Reading a minibinder's interface on a Neisseria deaminase, one replacement at a time

The starting design is a minibinder of 81 residues: two short strands followed by four helices, set against a deaminase from Neisseria (the sequence used may be a single domain of it). Every structure and every outcome here comes from a computer model's assessment of the interface, not from a laboratory measurement, so whether any of these designs really binds is unknown.

Target sequence: MVAGSVSAQVAISAKPTSVTRYLSNDSAPALRQALTAESQRVRMKLPEEYRQIGNLAIAKIDVKGLPQRMEAFSSFQKGEHGFISLPETKIFKPISVDKYQNIAFPPRGTLRNIDGEYKLLETIAQQLGNNRNVSGRIDLFTELKACQSCSNVILEFRNRYPNIQLNIFTGK

Starting design: QYDVYDFEKGGLVELTEEEAEKNPYFQFLVREAEKESSKEELYKEFKKFFLKEKGISEKEAKEQLKANFRMFLLQLKEARQ

This is the structural model for those sequences.
């Protein structure tokens, strides 16, 4: 009893504050719903052969000096139809994962540099560069939930730009 | 609500405060965040934790250990902020 009580009190008082400062599907369901509806509108702008495939990602950006919006589509690597191109790897190193989401080198693993989260966050980071103290907010929506490679770039971005609130929402 | 890395699912998962308090990785993260440990000491403790939780040998986990330790360090830095 006494040991359990002390452990519970210490755990509560010591919990990391940075882990609780972000919005997500469960903490901001109305925002998630609005972003989902926006993604459906963006999909209707795709050529017909792409409307039912691939993964769409949208960044809503409130950071001084950046565009207010960027969109990425898994099949478009050259800036087609207003979607961002595949960025060169300069800031964040993409990782490879196998079909079970475990880290694995090629050929067993597939490099995840075409994922919307990676493309958007790398593109944004290249525009911010070494301006690591910039403040703001980014709401990033993806239709599919983050994989291990996307979780890595999300954590790296948050670490590099600690004054930007990077919120992640998913359609599923 | 906590974004906690789940090694079984291979990504960040959203946990309530009650769920996080029972989550073995979150417990490990909080304990290590309260310490002043060298990177070498952190790796030793992380490897022990990771191999126990995955139930695999060090040889089987070689690639996973390096990358997941890096992700642990990123999350540890956030936890200390």
């Amino acid at each position: 009893m006494v040991a359990g009580s002390v452990s519970a009190q210490v755990a509560i008082s010591a919990k990391p504050t940075s882990v609780t400062r972000y919005l997500s599907n469960d903490s901001a369901p109305a925002l998630r719903q609005a972003l989902t509806a926006e993604s459906q509108r963006v999909r209707m702008k795709l050529p017909e052969e792409y409307r039912q495939i691939g993964n769409l990602a949208i960044a809503k950006i409130d950071v001084k000096g950046l565009p207010q919006r960027m969109e990425a589509f898994s099949s478009f690597q050259k800036g087609e139809h207003g979607f961002i191109s595949l960025p060169e790897t300069k800031i964040f190193k993409p990782i490879s994962v196998d079909k079970y989401q475990n880290i694995a080198f090629p050929p067993r693993g597939t490099l995840r540099n075409i994922d919307g989260e990676y493309k958007l966050l790398e593109t944004i980071a290249q525009q911010l560069g070494n301006n690591r103290n910039v403040s703001g907010r980014i709401d990033l929506f993806t239709e599919l939930k983050a994989c291990q490679s996307c979780s890595n770039v999300i954590l790296e971005f948050r670490n590099r730009y600690p004054n930007i609130q990077l919120n992640i929402f998913t359609g599923k | 609500q906590y974004d906690v890395y789940d090694f079984e699912k291979g990504g960040l998962v959203e946990l309530t405060e009650e769920e996080a308090e029972k989550n073995p990785y979150f417990q490990f993260l909080v304990r290590e965040a309260e310490k002043e440990s060298s990177k070498e000491e952190l790796y030793k403790e992380f490897k022990k934790f990771f191999l126990k939780e995955k139930g695999i040998s060090e040889k089987e986990a070689k690639e996973q250990l390096k990358a997941n330790f890096r992700m642990f360090l990123l999350q540890l830095k956030e936890a200390r902020q």

The binder touches three parts of the target. Its strands and the start of its last helix reach the helical residues between Gln148 and Asn159, where binder Leu12 makes a backbone hydrogen bond to target Ser151 and binder Asp3 forms a salt bridge with target Arg158. Further along that last helix, binder Leu74 lies against target Leu155, Glu156 and Asn159. A second patch is the target loop around Ile103, Phe105 and Arg108, which faces binder Glu63 and Ala67. The third is the loop from Lys15 to Ser27, met by binder Tyr2, Glu14, Glu17, Phe26, Val30 and Ala79. This design is the first running best.

Do N68Q and M71F, made together on the binder's last helix, improve, impair or maintain predicted binding? They likely impair it, and the running best stays. Binder Met71 had rested on target Ser151 and Asn152, while Asn68 only grazed target Ile103. With both replaced, the model offers no dependable placement for either side chain. A rigid aromatic ring may suit the space less well than flexible methionine, but the pair cannot be separated.

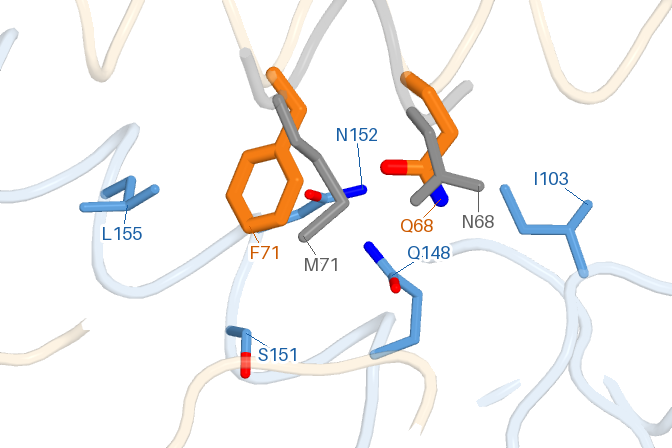
N68Q and M71F on the binder, old side chains gray and new ones orange, with target residues Ile103, Gln148, Ser151, Asn152 and Leu155 in blue. These views use one predicted model apiece and draw its polar contacts as dashes; the text counts only contacts that most of the models share.

Does predicted binding rise after L74R, also on the last helix? No, it is expected to fall, so the replacement is dropped. Binder Leu74 had covered target Leu155, Glu156 and Asn159, and the arginine has no trustworthy position. Although target Glu156 could attract a positive charge, the likely cost is losing a greasy side chain beside Leu155.

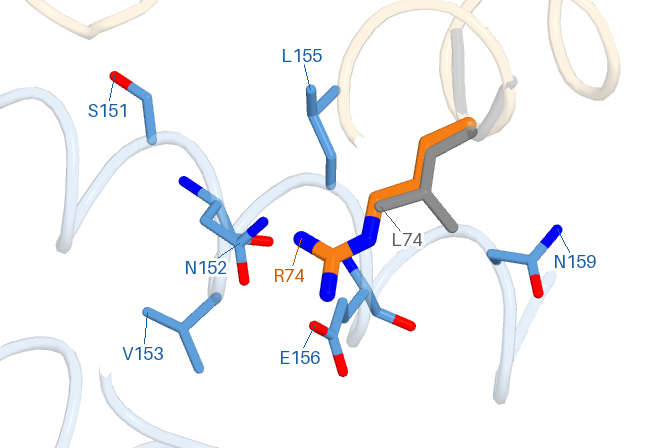
L74R laid onto the earlier design's pose, with target residues Ser151, Asn152, Val153, Leu155, Glu156 and Asn159.

What would you expect if E21W on the first helix and E34Y on the second were applied together? Expect weaker binding, likely; the running best is unchanged. Binder Glu21 had no steady partner on the target, and Glu34 lay against target Ala14. Neither aromatic replacement is placed with confidence. One inference is that two large rings add exposed nonpolar surface without a clear patch to cover, though the variant doesn't show which one matters.

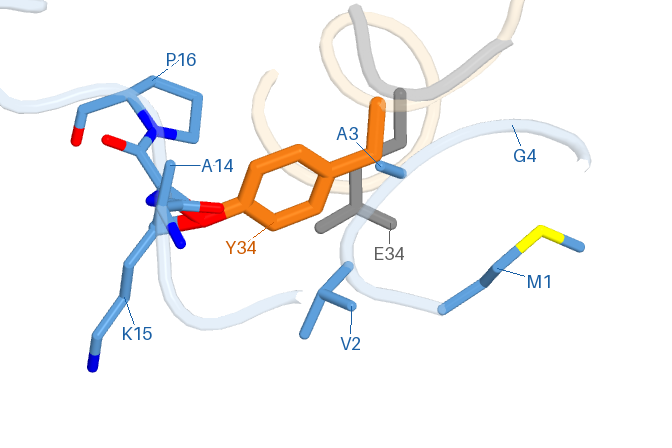
E34Y on the binder, with target residues Met1 to Gly4, Ala14, Lys15 and Pro16.

Does A79D, near the end of the last helix, improve, impair or maintain predicted binding? It likely impairs it, and alanine is kept. Binder Ala79 had sat against target Pro16, a nonpolar contact. The aspartate cannot be placed reliably, and the probable reason for the drop is that a charged group is a poor partner for proline.

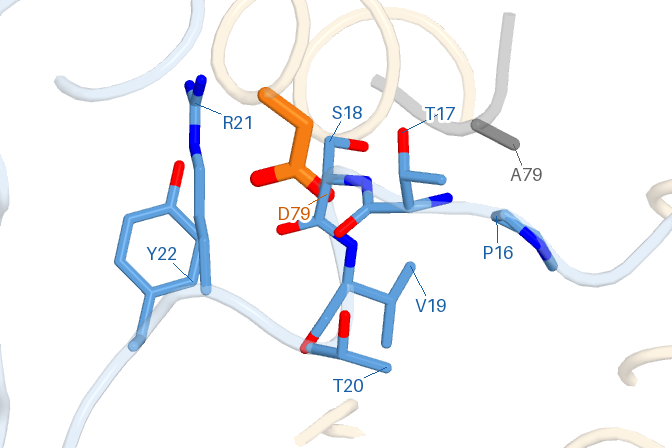
A79D laid onto the earlier design's pose, with the target stretch from Pro16 to Tyr22.

Does predicted binding rise after Y2Q on the first strand, joined by A79E on the last helix? No, the model has it falling, and neither replacement is retained. Binder Tyr2 had spread over target Lys15, Val19 and Thr20, and Ala79 had met target Pro16. Both new side chains lack a settled pose. Losing the tyrosine's broad ring and putting a charge beside proline could each contribute, and this variant can't divide the blame.

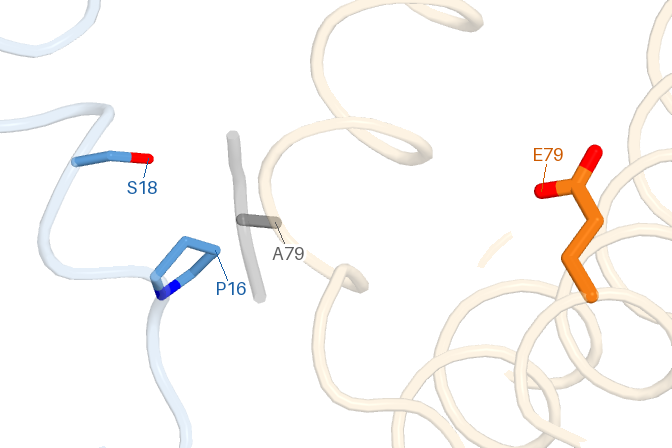
A79E laid onto the earlier design's pose, with target residues Pro16 and Ser18.

What would you expect if V30Q were applied to the second helix? Expect roughly unchanged binding; with no predicted gain, valine remains. Glutamine keeps the contact that binder Val30 made with target Pro16. Elsewhere, binder Leu74 gains a backbone hydrogen bond to target Asn159, while Glu34 loses its contact with target Ala14. The kept contact may explain the tie: glutamine's chain still has enough nonpolar length to lie on proline.

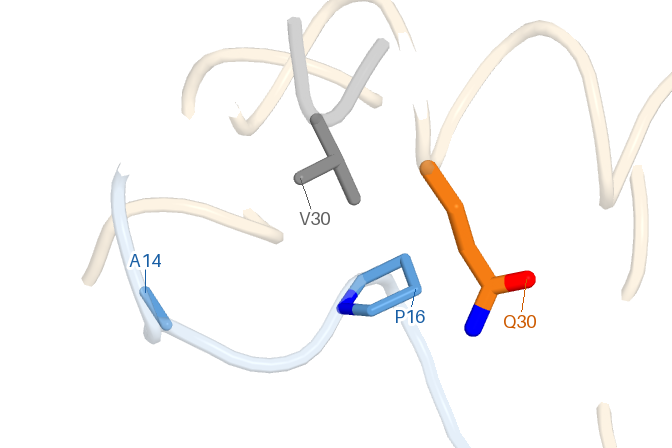
V30Q on the binder, with target residues Ala14 and Pro16.

Do E63N and N68M, both on the last helix, improve, impair or maintain predicted binding? They likely impair it, and the running best stands. Binder Glu63 had touched target Phe105 and paired its negative charge with target Arg108; Asn68 had only brushed target Ile103. Neither new side chain is confidently placed. Asparagine carries no charge, so the salt bridge cannot survive, which is a plausible reason, but N68M came along and may share in the loss.

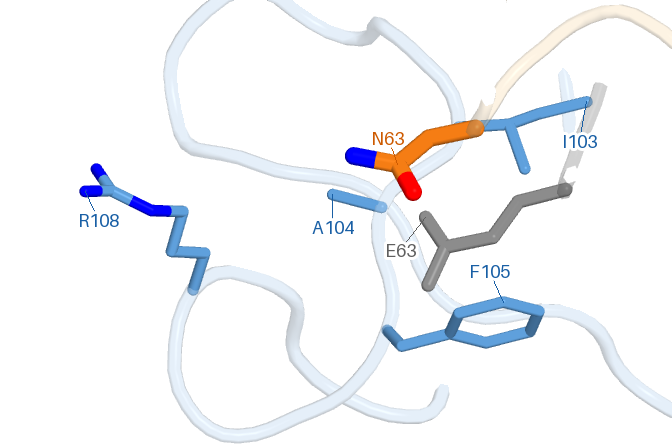
E63N on the binder, with target residues Ile103, Ala104, Phe105 and Arg108.

Does predicted binding rise after G10S on the second strand? No, it is modelled as falling, so glycine stays. Binder Gly10 made only light contact with target Gln101 and Gln148, and the serine has no reliable pose. Perhaps even a small added side chain is too much where the strand runs close to the target.

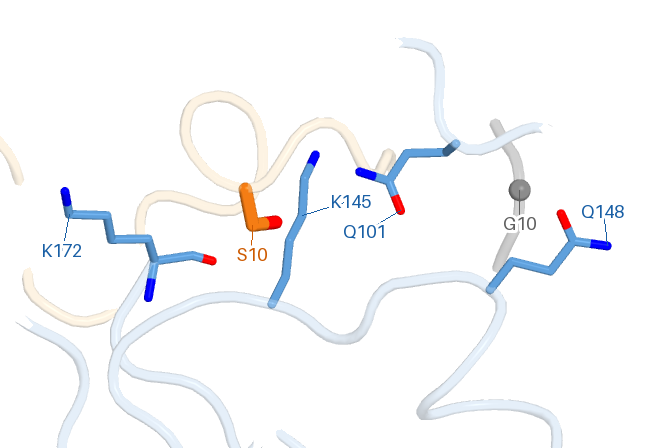
G10S laid onto the earlier design's pose, with target residues Gln101, Lys145, Gln148 and Lys172.

What would you expect if Q81Y were applied to the binder's final residue? Expect roughly unchanged binding, and no change to the running best. Binder Gln81 had just a glancing contact with target Thr17 and Arg21, and the tyrosine finds no steady one. Contacts from binder Glu34 to target Ala14 and from Met71 to Ser151 also disappear. A loose chain end probably has little influence, whatever its side chain.

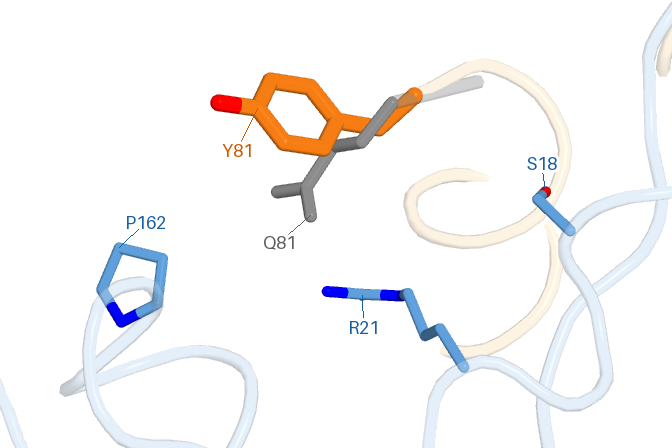
Q81Y on the binder, with target residues Ser18, Arg21 and Pro162.

Does D3E, on the first strand, improve, impair or maintain predicted binding? It likely improves it, and the design with Glu3 becomes the running best. Binder Asp3 had a salt bridge with target Arg158, and Glu3 keeps it, as its matching negative charge allows. Binder Gln64 now also rests on target Ile103, while Lys77 gives up its contact with Asn159. Glutamate's extra length may suit the pairing better, though the contacts don't establish that.

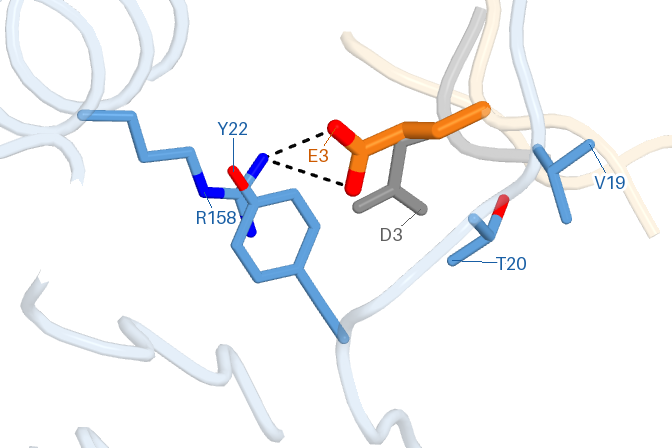
D3E on the binder, with target residues Val19, Thr20, Tyr22 and Arg158.

Does predicted binding rise after E14R on the second strand? No, it is expected to fall, and Glu14 is kept. That is hard to read from the contacts. Binder Glu14 had a hydrogen bond to target Ser24 but sat near the like charge of Asp26. Arginine removes that clash, keeps the bond to Ser24 and adds one to the backbone of target Tyr22. Binder Tyr2 also gains target Pro16, while Gln64 loses Asn102 and Gln81 loses a hydrogen bond to Arg21. Nothing here clearly accounts for the drop.

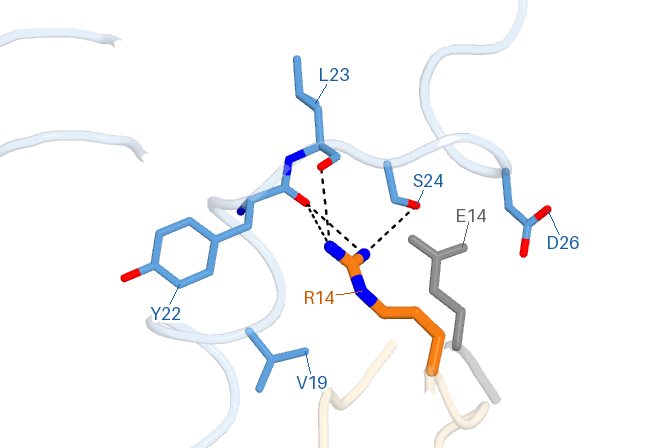
E14R on the binder, with target residues Val19, Tyr22, Leu23, Ser24 and Asp26.

What would you expect if A67G were applied to the last helix? Expect stronger binding, probably; Gly67 joins Glu3 in the running best. The contacts would not have suggested it. Binder Ala67 had rested on target Ile103, and glycine scarcely reaches it. A smaller residue may relieve some crowding there, but that is only a guess.

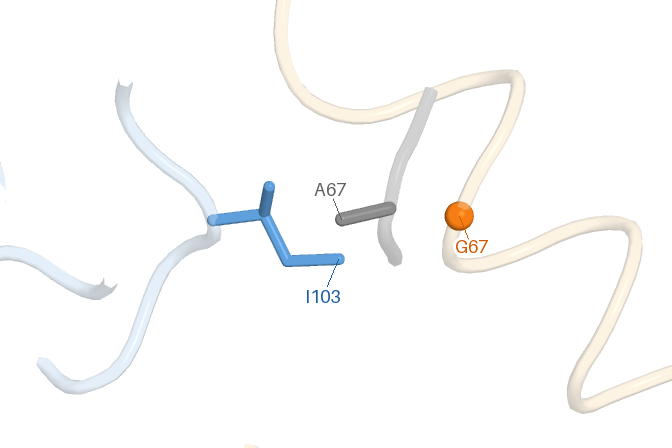
A67G on the binder, with target residue Ile103.

Do M71I and L73E, close together on the last helix, improve, impair or maintain predicted binding? They likely improve it, and both are carried forward. Binder Met71 had covered target Ser151, Asn152 and Leu155; Ile71 is seen against Asn152 alone. Position 73 has no steady target contact before or after, and binder Gln64 loses Ile103. Isoleucine does keep a nonpolar side chain at 71, and glutamate may simply suit an exposed position better than leucine, but the variant cannot say which replacement helps.

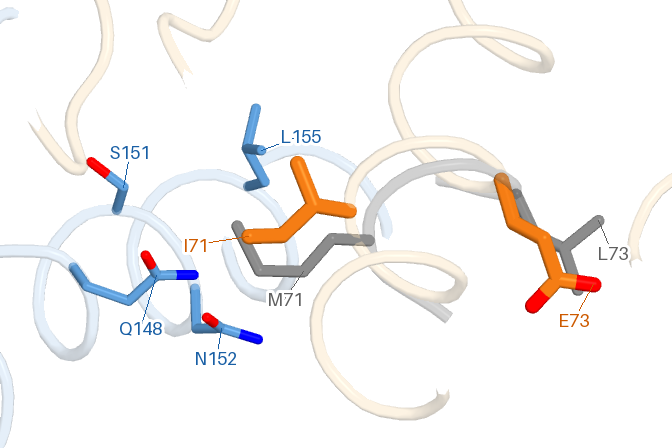
M71I and L73E on the binder, with target residues Gln148, Ser151, Asn152 and Leu155.

Does predicted binding rise after E14M on the second strand together with A79L on the last helix? Yes, it is predicted to rise, and both enter the running best. Binder Met14 trades the hydrogen bond to target Ser24 for a nonpolar contact with it, and no longer sets a negative charge near Asp26. Leu79 stays on target Pro16, while binder Val30 leaves that proline. A larger nonpolar side chain against proline is a sensible reason for a gain, but the two replacements were not tested apart.

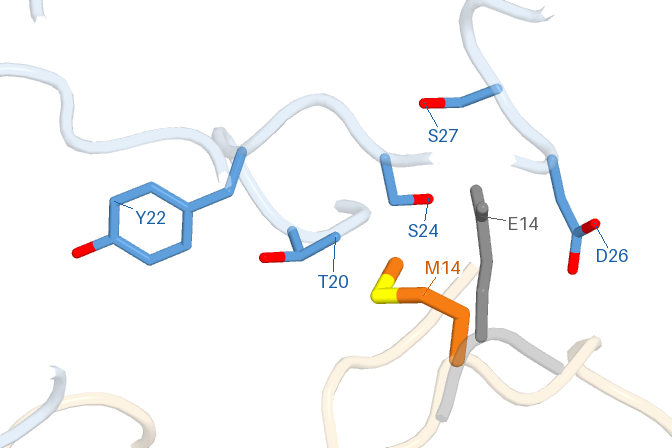
E14M on the binder, with target residues Thr20, Tyr22, Ser24, Asp26 and Ser27.

What would you expect if M14R were applied to this design? Expect roughly unchanged binding, so Met14 remains. Arg14 touches target Thr20 and hydrogen-bonds to Ser24 and to the backbone of Tyr22. Against that, three binder contacts vanish: Phe26 with target Lys15, Ile71 with Asn152, and the hydrogen bond from Glu78 to Tyr22. The local gains and distant losses may roughly cancel.

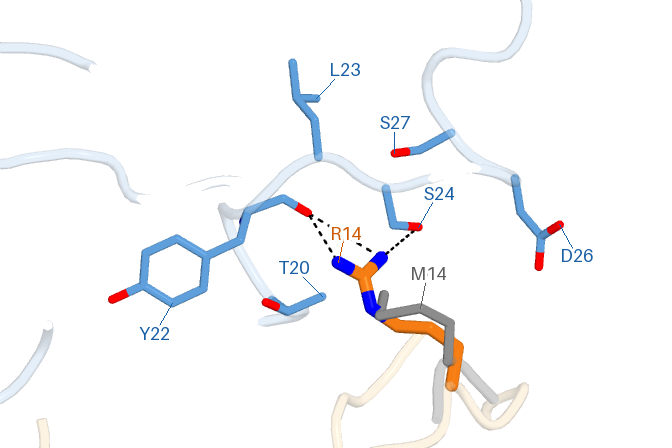
M14R on the binder, with target residues Thr20, Tyr22, Leu23, Ser24, Asp26 and Ser27.

Does E36P, in a binder loop, improve, impair or maintain predicted binding? It likely maintains it, and glutamate is left in place. Neither residue has a steady target contact, which fits a flat result. Around it, binder Glu17 and Glu21 gain salt bridges with target Lys15 as Phe26 loses its contact with that lysine, a swap that brings no predicted advantage.

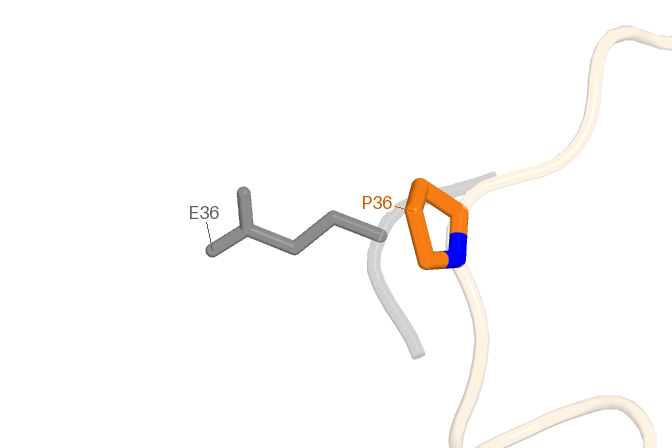
E36P on the binder, where no target residue is close enough to be drawn.

Does predicted binding rise after V30Y on the second helix and E63Y on the last? No, it is expected to fall by a wide margin, and both are rejected. Tyr30 actually touches more of the target than Val30 did, adding Ala14 and Pro16 to Lys15. Binder Glu63 had met Ala104 and Phe105, hydrogen-bonded to the backbone of Phe105 and paired with Arg108; Tyr63 keeps only Phe105. Losing the charge that answers Arg108 is the likelier cause, though V30Y could also contribute.

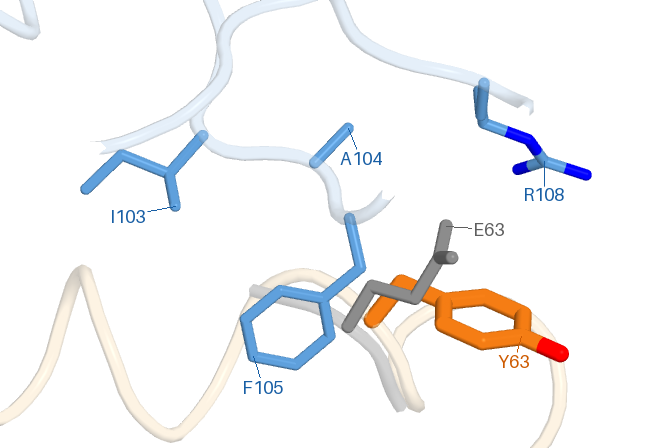
E63Y on the binder, with target residues Ile103, Ala104, Phe105 and Arg108.

What would you expect if M14R and E36P were applied together? Expect roughly unchanged binding, with the running best left as it was. Arg14 again hydrogen-bonds to target Ser24 and the backbone of Tyr22, and position 36 still has no steady partner. Binder Phe26 loses Lys15, Ile71 loses Leu155 and Glu78 loses Tyr22. As before, new polar contacts at 14 seem to be offset elsewhere.

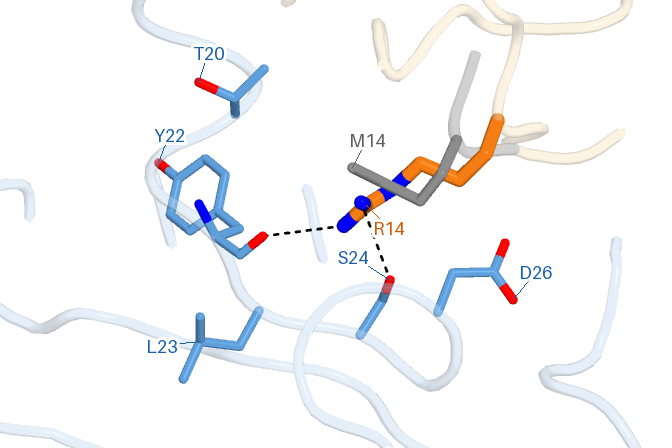
M14R on the binder, with target residues Thr20, Tyr22, Leu23, Ser24 and Asp26.

That was the last variant. The overall best is the design carrying D3E, A67G, M71I, L73E, E14M and A79L, predicted to bind far better than the starting design, through an interface the model places with confidence.

Final design: QYEVYDFEKGGLVMLTEEEAEKNPYFQFLVREAEKESSKEELYKEFKKFFLKEKGISEKEAKEQLKGNFRIFELQLKELRQ

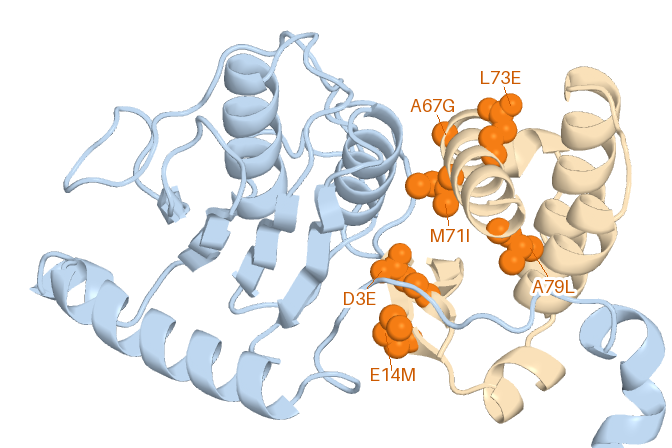
The whole final complex, target in pale blue and binder in pale orange, with the side chains that differ from the start as orange spheres.

What, then, does this target want from a binder? Along its helical residues, the predictions favor a nonpolar side chain at binder position 74, against target Leu155, and argue against arginine there. Position 71 also appears to prefer a flexible or branched nonpolar side chain to phenylalanine, though each test there came with a second replacement. At position 3, a negative charge facing target Arg158 is favored, with glutamate ahead of aspartate. Glycine is favored over serine at position 10, where the final design pairs backbone to backbone with target Gln148.

At the Phe105 loop, the predictions favor keeping Glu63, whose charge answers target Arg108. Both variants that removed it were predicted to be weaker, one of them far weaker, but neither tested it alone. Nearby, glycine is preferred to alanine at position 67, for reasons the contacts don't reveal.

Around target Pro16, position 79 calls for a nonpolar side chain: aspartate is disfavored on its own, glutamate in company, and leucine belongs to a pair that helps. Position 30 tolerates glutamine, while tyrosine there remains in doubt. Tyr2 looks worth keeping, though its only test was shared. Position 14 is the least settled: arginine looks worse than glutamate in an earlier design yet equal to methionine in a later one, so its value seems to depend on its surroundings. Positions 36 and 81, with little or no hold on the target, offer little to gain from the replacements tried.

The broader lesson is to match charge with opposite charge, to keep nonpolar side chains on nonpolar patches, and not to assume that a longer list of contacts means stronger predicted binding.